What a bacterial recombinase wants from a small binder

The target is a recombinase from Bacteria, and the sequence shown may be only one domain of it.

Target sequence: MENRKKKAWIYTRIDAPEDSHGTLKKQYEQLNTYGEQFQMKIAGSSSDMGEETRLERSGLNLFLEAKDSREIEVLLILDSSRISRDKNLCREFLCRMTKAGLRCVLLWRGFYLSVRSRRMKQEVHRWIIT

Starting binder, 76 residues: QLSPESRRRFMDAVAEAREEIRRTDSPRDKLRQLRRQHRRLLREGDPDAAREFRRFVVAPVEAAGDDAEVELHPPQ

Predicted structure:
């Protein structure tokens, strides 16, 4: 148990070829470096391209389908904007994933934030980014 | 993004929050420490740093719930 590597999934997204978060490859490399530092097993990865507010995307759907079948324990993303521009959808997604026991790790400009809910609770506080 | 001055204040707040939450056993108290740093940035008159700290640090922890387990790791 204590010696078992956590299984992780890397999700990346760019809005357009000139995304401020860097290329999909650069985003993956940053997240993979984090996974290696914390001795995670990268069980899969997926990506999306395009400005999209909805969560129905091929890359994100691949993660959602793999989450249960591959026993994914950690989602690695650069920040919540990779999920959606819509703050409410981001909050709903993160709440759903953490309630399901998934750990979400957000990497921003060289620091790492790791969050996980210890128990099932009501919907969490709304985002105040506006 | 952030000006160099605001970036420095943001990173100082992250470092202080990390030290405080490492000394805190309760997840609820950890969230309080993060919110305290956000309010400090507002009092210091740096709304850009406060907004980024709220967006990238406080809000994800709130989304995970009142008992969220939180780890902050300093930049490399």

Every structure and every outcome below is computed by a structure prediction model, and none has been checked by experiment.

What happens if the binder's E52, on its third helix, becomes R? The substitution E52R swaps a negative side chain for a longer, positive one. The starting design has no confidently modelled placement on the target, so we cannot say what E52 touches. E52R is predicted to be deleterious, and the starting design remains the best design so far. The new version has no confident placement either, so the contacts cannot explain the result.

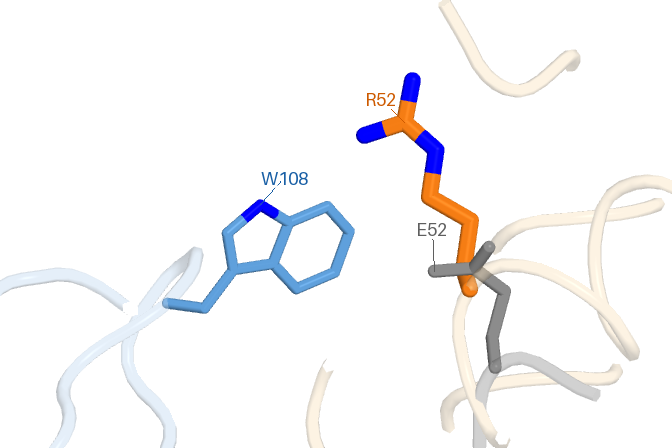
The E52R substitution in the binder, with the old side chain in gray, the new one in orange and the target's W108 in blue. The close-ups each come from a single predicted structure, whose polar contacts are dashed; the description keeps to bonds found in a majority of the models.

Now look near the binder's other end, at P75 in the closing loop. What might a leucine do there? P75L trades a rigid ring for a flexible, greasy side chain, and again the old contacts are unknown. This candidate is predicted to be beneficial, and it becomes the best design so far. L75 now rests against the target's Y34, G110 and F111, and its backbone hydrogen-bonds to the backbone of G110. A likely reason is that a greasy side chain suits the two aromatic residues.

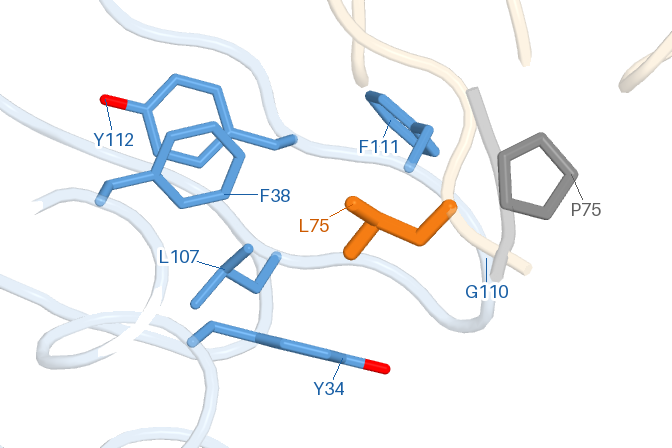
The P75L substitution, with the target's Y34, F38, L107, G110, F111 and Y112.

Can the third helix take a charge where it is small and plain? A63 sits against the target's R91 and C95, and A63E puts a longer, negative side chain there. The modelled interaction gets weaker, so A63 stays. No confident contacts remain to be read for E63. Perhaps the larger side chain does not fit this placement of the binder, though R91 might have been expected to welcome its charge.

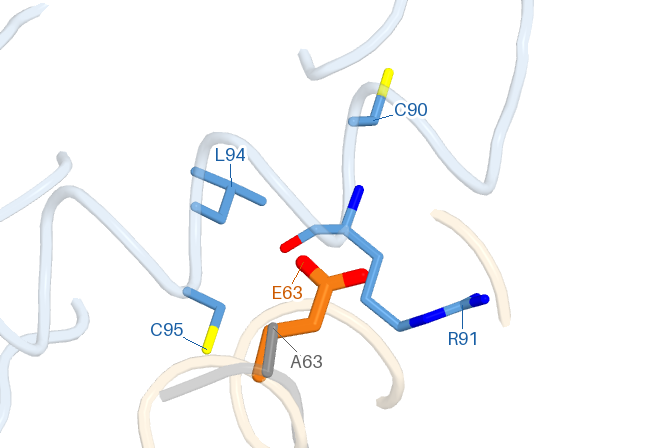
The A63E substitution laid onto the earlier design's pose, near the target's C90, R91, L94 and C95.

The target's D79 is negative, and the binder's F56, on helix 3, lies against it. Would a positive residue do better? F56R tests this, and it is predicted to impair binding. The best design so far keeps F56. The candidate has no trusted placement, so we cannot see where R56 would go. The opposite charges evidently do not rescue it, and the loss of the flat aromatic surface may be what hurts.

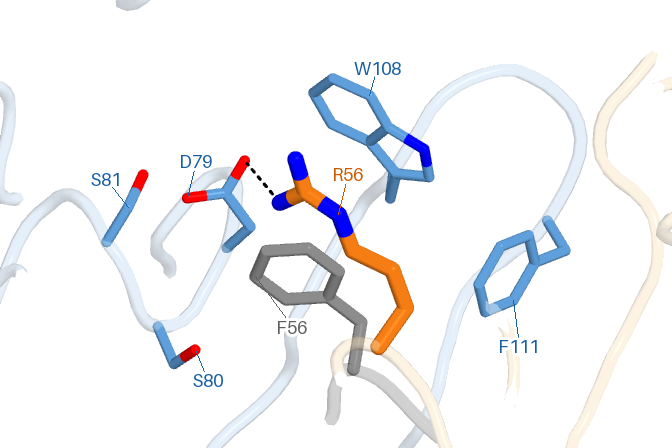
The F56R substitution, with the target's D79, S80, S81, W108 and F111.

Could the same change work with a partner? This candidate combines F56R with H73Y. F56 still lies against D79, while H73, on the binder's strand, touches the target's F38 and Y112 and pairs backbone to backbone with Y112. The pair is predicted to be deleterious, and neither change is kept. Both new residues lack a confident placement. F56R was already unfavorable alone, so this result says little about Y73.

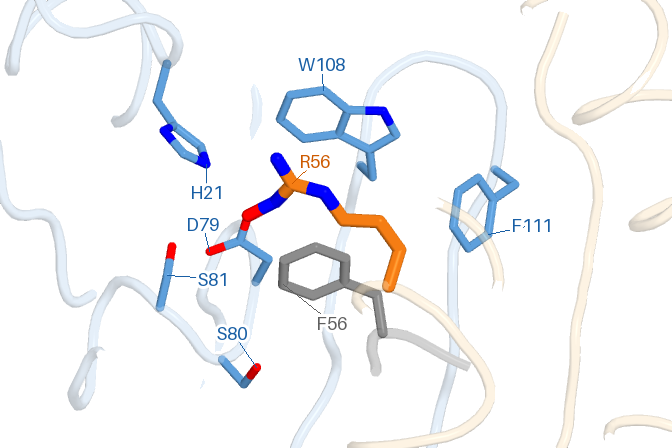
The F56R substitution, made together with H73Y, near the target's H21, D79, S80, S81, W108 and F111.

What if a salt bridge is given up for grease? E69V and P74L are made together. On the binder's strand, E69 forms salt bridges with the target's R103 and R116, bonds backbone to backbone with R116 and lies against R118. P74 only grazes G110 and F111. The pair is predicted to be strongly beneficial, and both substitutions are carried forward.

V69 keeps the backbone bond and touches R116 and R118, while L74 still only grazes its neighbors. The whole binder shifts, however. E52 gains a hydrogen bond to W108, and the backbones of E62 and D66 gain bonds to R91 and R118, while F10, P60 and A64 each lose a contact. The gain may come from this new placement, but the pair does not show which substitution matters.

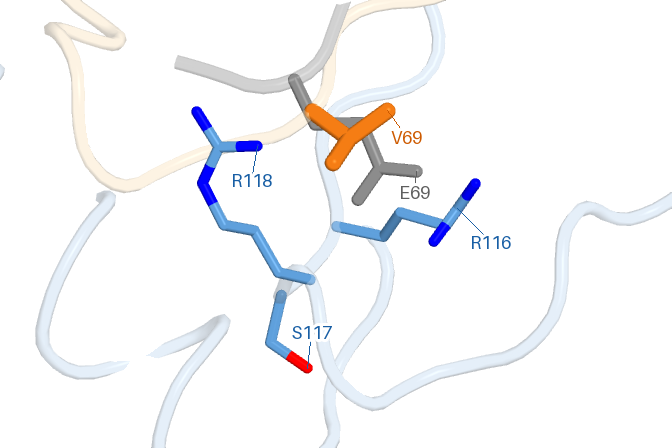
The E69V substitution, made together with P74L, with the old binder laid onto the new pose near the target's R116, S117 and R118.

Does the loop need L75 to be greasy? The next candidate pairs L75N with P27R. L75 now touches Y34, F38, G110, F111 and Y112 and keeps its backbone bond to G110, whereas P27, on helix 2, has only a slight contact with R118. The modelled interaction gets much weaker, and the best design so far is unchanged. Neither new residue can be placed with confidence. Polar N75 is a poor match for so greasy a pocket, but R27 may also contribute by adding positive charge near R118.

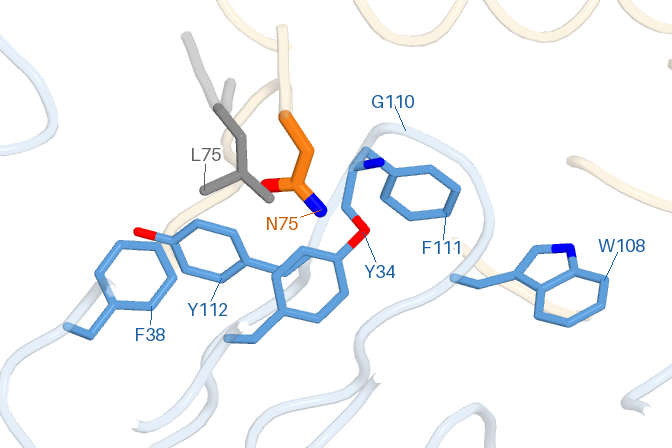
The L75N substitution, made together with P27R, near the target's Y34, F38, W108, G110, F111 and Y112.

Is any greasy side chain good enough on helix 1? F10 lies against the target's F111, and F10I keeps the grease but removes the ring. It is predicted to be strongly deleterious, so F10 stays. I10 touches W108 instead of F111. L2, V61 and V70 pick up new contacts, but R7 loses its bond to the backbone of R109, E52 its bond to W108, and E62 its backbone bond to R91. The smaller, ringless side chain probably fills this spot less well.

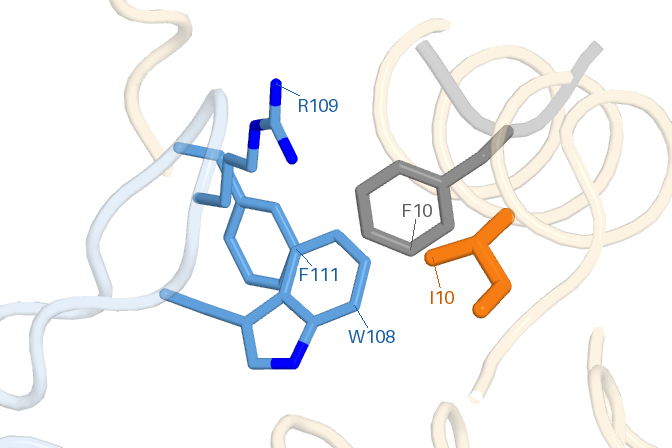
The F10I substitution, with the target's W108, R109 and F111.

What if the loop receives a ring while the strand loses a charge? L75F and E71M come together. L75 has the same five neighbors and backbone bond as before. E71 forms salt bridges with R103 and R116, bonds through its backbone to S114 and lies against Q122. This candidate is predicted to impair binding severely, and neither substitution is adopted. No confident contacts remain. M71 cannot form those salt bridges, which is a plausible cause, but the effect of F75 cannot be separated from it.

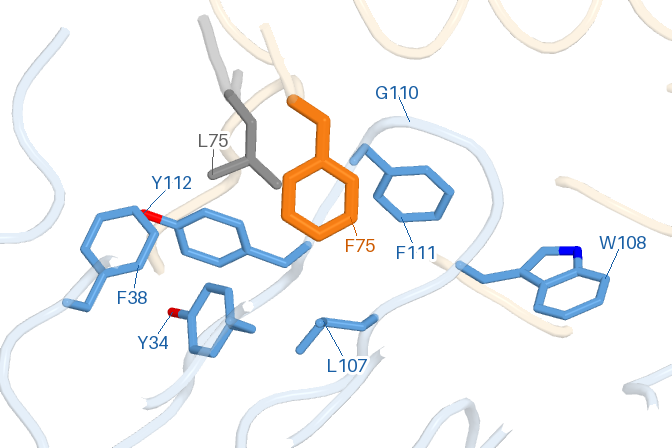
The L75F substitution, made together with E71M, near the target's Y34, F38, L107, W108, G110, F111 and Y112.

How much do R7 and H73 contribute? R7, on helix 1, lies against R109, and its side chain hydrogen-bonds to that residue's backbone. H73 pairs backbone to backbone with Y112 and rests against it. R7M and H73S change both at once. The pair is predicted to be strongly deleterious, and the best design so far stands. Neither new residue has a reliable placement. M7 cannot make the hydrogen bond and S73 is smaller than histidine, so either could be at fault.

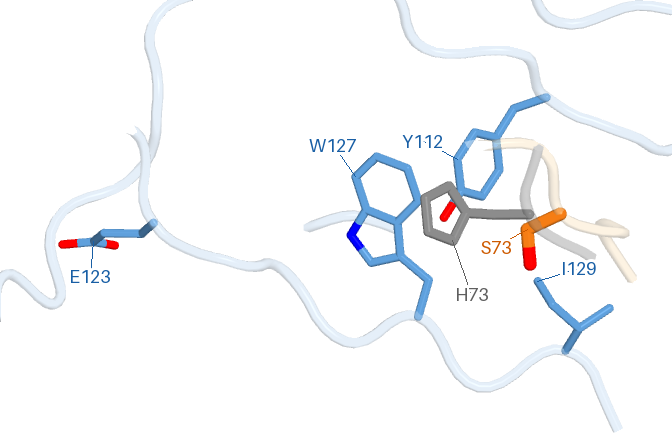
The H73S substitution, made together with R7M, near the target's Y112, E123, W127 and I129.

Can valine stand in for proline? P60, near the end of helix 3, nestles against the target's S80, L106 and L113. P60V keeps the position greasy and similar in size, yet it is predicted to be strongly deleterious and is not kept. V60 has no confident contacts. Since greasiness is preserved, the shape or stiffness of proline may be what counts.

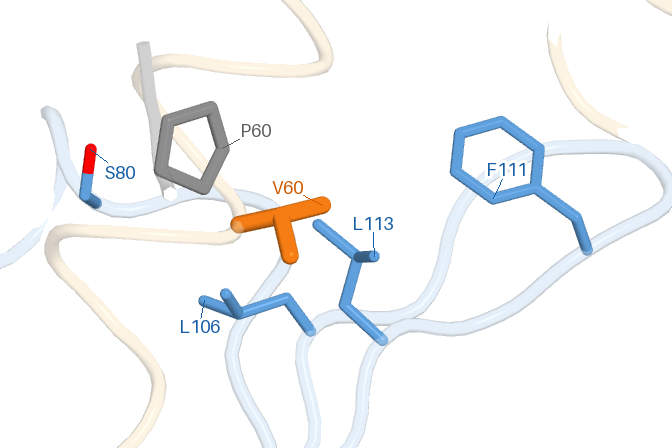
The P60V substitution laid onto the earlier design's pose, near the target's S80, L106, F111 and L113.

Does a residue that hardly touches the target matter? L74 only skims G110 and F111, and L74E makes it negative. The modelled interaction gets far weaker, so L74 remains. E74 skims the same two residues. Elsewhere, V61 gains L113 and L75 gains L107, while E62 loses its backbone bond to R91. These modest changes do not clearly explain so large a drop, though a charge may sit badly beside F111.

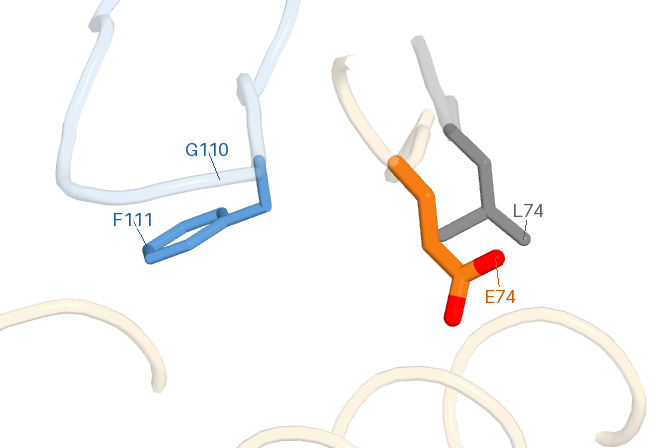
The L74E substitution, with the target's G110 and F111.

What does H73 do when it is changed alone? It still pairs with the backbone of Y112 and rests against that residue. H73P introduces a stiff ring into the strand. It is predicted to be strongly deleterious, and histidine stays. P73 cannot be placed with confidence. Proline has no backbone N–H to offer and often disrupts strands, which may undo the pairing.

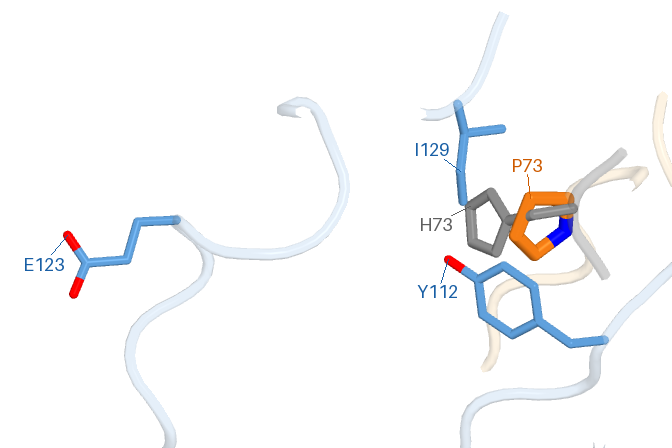
The H73P substitution, with the target's Y112, E123 and I129.

Would a long, positive side chain fare differently at the same place? H73R leaves an ordinary backbone in the strand, so the pairing with Y112 remains possible in principle. It too is predicted to impair binding severely, and the best design so far does not change. R73 has no trusted contacts. Backbone chemistry alone therefore cannot explain the losses here, and arginine's length and charge may suit the space beside Y112 poorly.

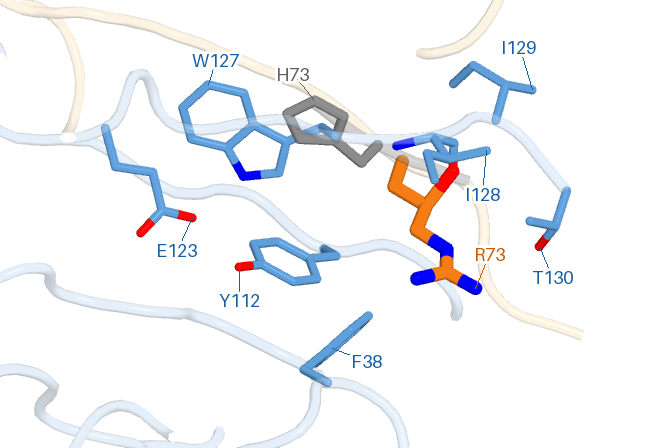
The H73R substitution, near the target's F38, Y112, E123, W127, I128, I129 and T130.

If valine cannot replace P60, can a polar residue? P60N sets an amide against S80, L106 and L113. It is predicted to be strongly deleterious, and P60 is retained. N60 has no confident placement. It lacks proline's stiff ring, as valine does, and it is also polar beside two leucines.

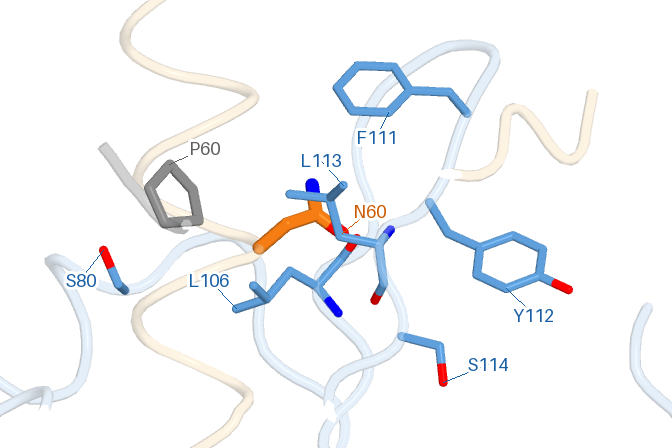
The P60N substitution laid onto the earlier design's pose, near the target's S80, L106, F111, Y112, L113 and S114.

Is a failed substitution worth repeating once the binder has moved? A63 now lies against C90 rather than R91 and C95, and A63E is tried again. This time it is predicted to improve binding, and E63 joins the best design so far. It hydrogen-bonds to S80 and touches K87 and C90. The negative side chain probably suits the positive K87, and the shifted pose may be what lets it reach.

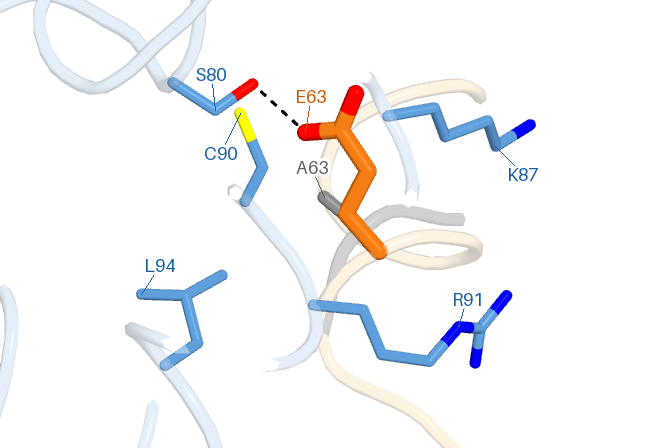
The A63E substitution in the shifted pose, with the target's S80, K87, C90, R91 and L94.

Does E63 need its side chain now? E63G removes it, and with it the means to bond to S80 and touch K87 and C90. The modelled interaction becomes much weaker, so E63 stays. G63 has no reliable placement. Besides losing those contacts, glycine tends to loosen a helix, which may add to the harm.

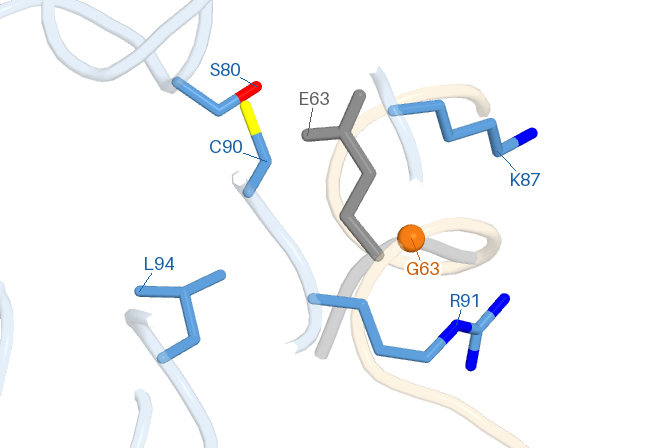
The E63G substitution laid onto the earlier design's pose, near the target's S80, K87, C90, R91 and L94.

Finally, can two aromatic anchors be changed together? F10 lies against F111, and F56 against D79 and W108. F10D brings in a negative charge, while F56I keeps grease without a ring. The pair is predicted to be strongly deleterious, and both phenylalanines remain. Neither new residue is confidently placed. Two aromatic surfaces disappear at once, and the losses cannot be divided between them.

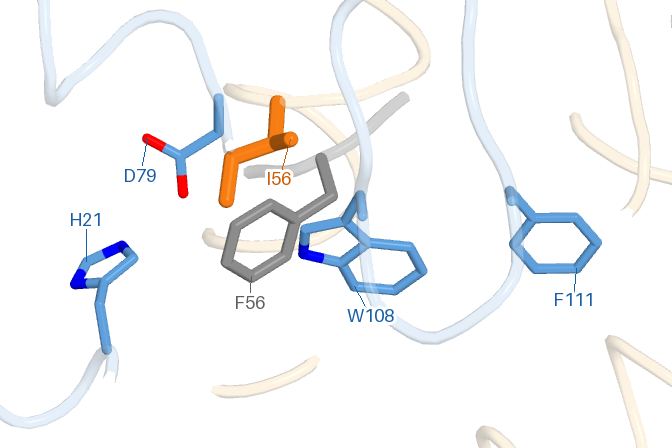
The F56I substitution, made together with F10D, near the target's H21, D79, W108 and F111.

The best design overall is therefore the one carrying P75L, E69V, P74L and A63E. It is predicted to be far better than the start, and its modelled interface is confident.

Final design: QLSPESRRRFMDAVAEAREEIRRTDSPRDKLRQLRRQHRRLLREGDPDAAREFRRFVVAPVEEAGDDAVVELHLLQ

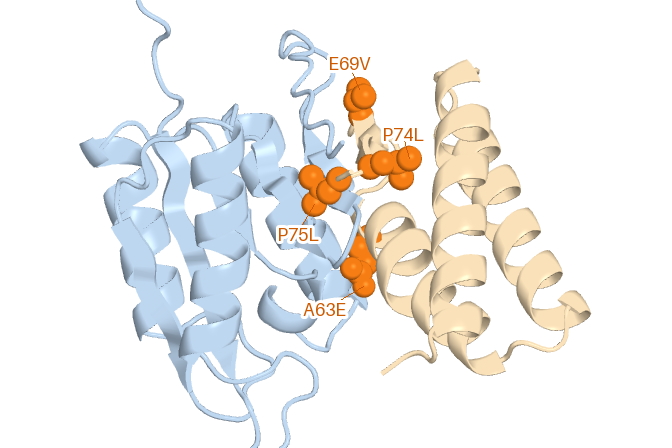
The whole final complex, with the target in pale blue, the binder in pale orange and the side chains that differ from the start as orange spheres.

What, then, does this target want? The predictions favor a greasy center around F111, flanked by charged and hydrogen-bonding contacts. On helix 1, position 10 favors phenylalanine: isoleucine alone is much worse. On helix 3, position 56 also favors phenylalanine, since arginine is worse alone and isoleucine fails in a pair. Position 60 favors proline over both valine and asparagine, so grease alone is not enough there.

In the closing loop, position 75 favors leucine, which beats proline directly. Asparagine and phenylalanine look poor there, but each was tested with a second change. Position 74 favors leucine over glutamate, despite its slight contact. Position 73 favors histidine beside Y112, with proline and arginine each much worse alone.

The target also offers many positive residues, and acids can meet them. E63 reaches S80 and K87, E62 forms a salt bridge with K87, and E71 does so with R103 and R116. Yet this is no rule for every position: E69V gave up salt bridges within a successful pair, and A63E helped only after the binder had shifted. R7 bonds to the backbone of R109, but its own value was never isolated.

The predictions therefore advise against trimming the aromatic anchors, placing charge at position 74, or replacing P60 or H73 with any residue tried so far. They also favor retesting a substitution when the pose changes, because the same side chain can meet different neighbors.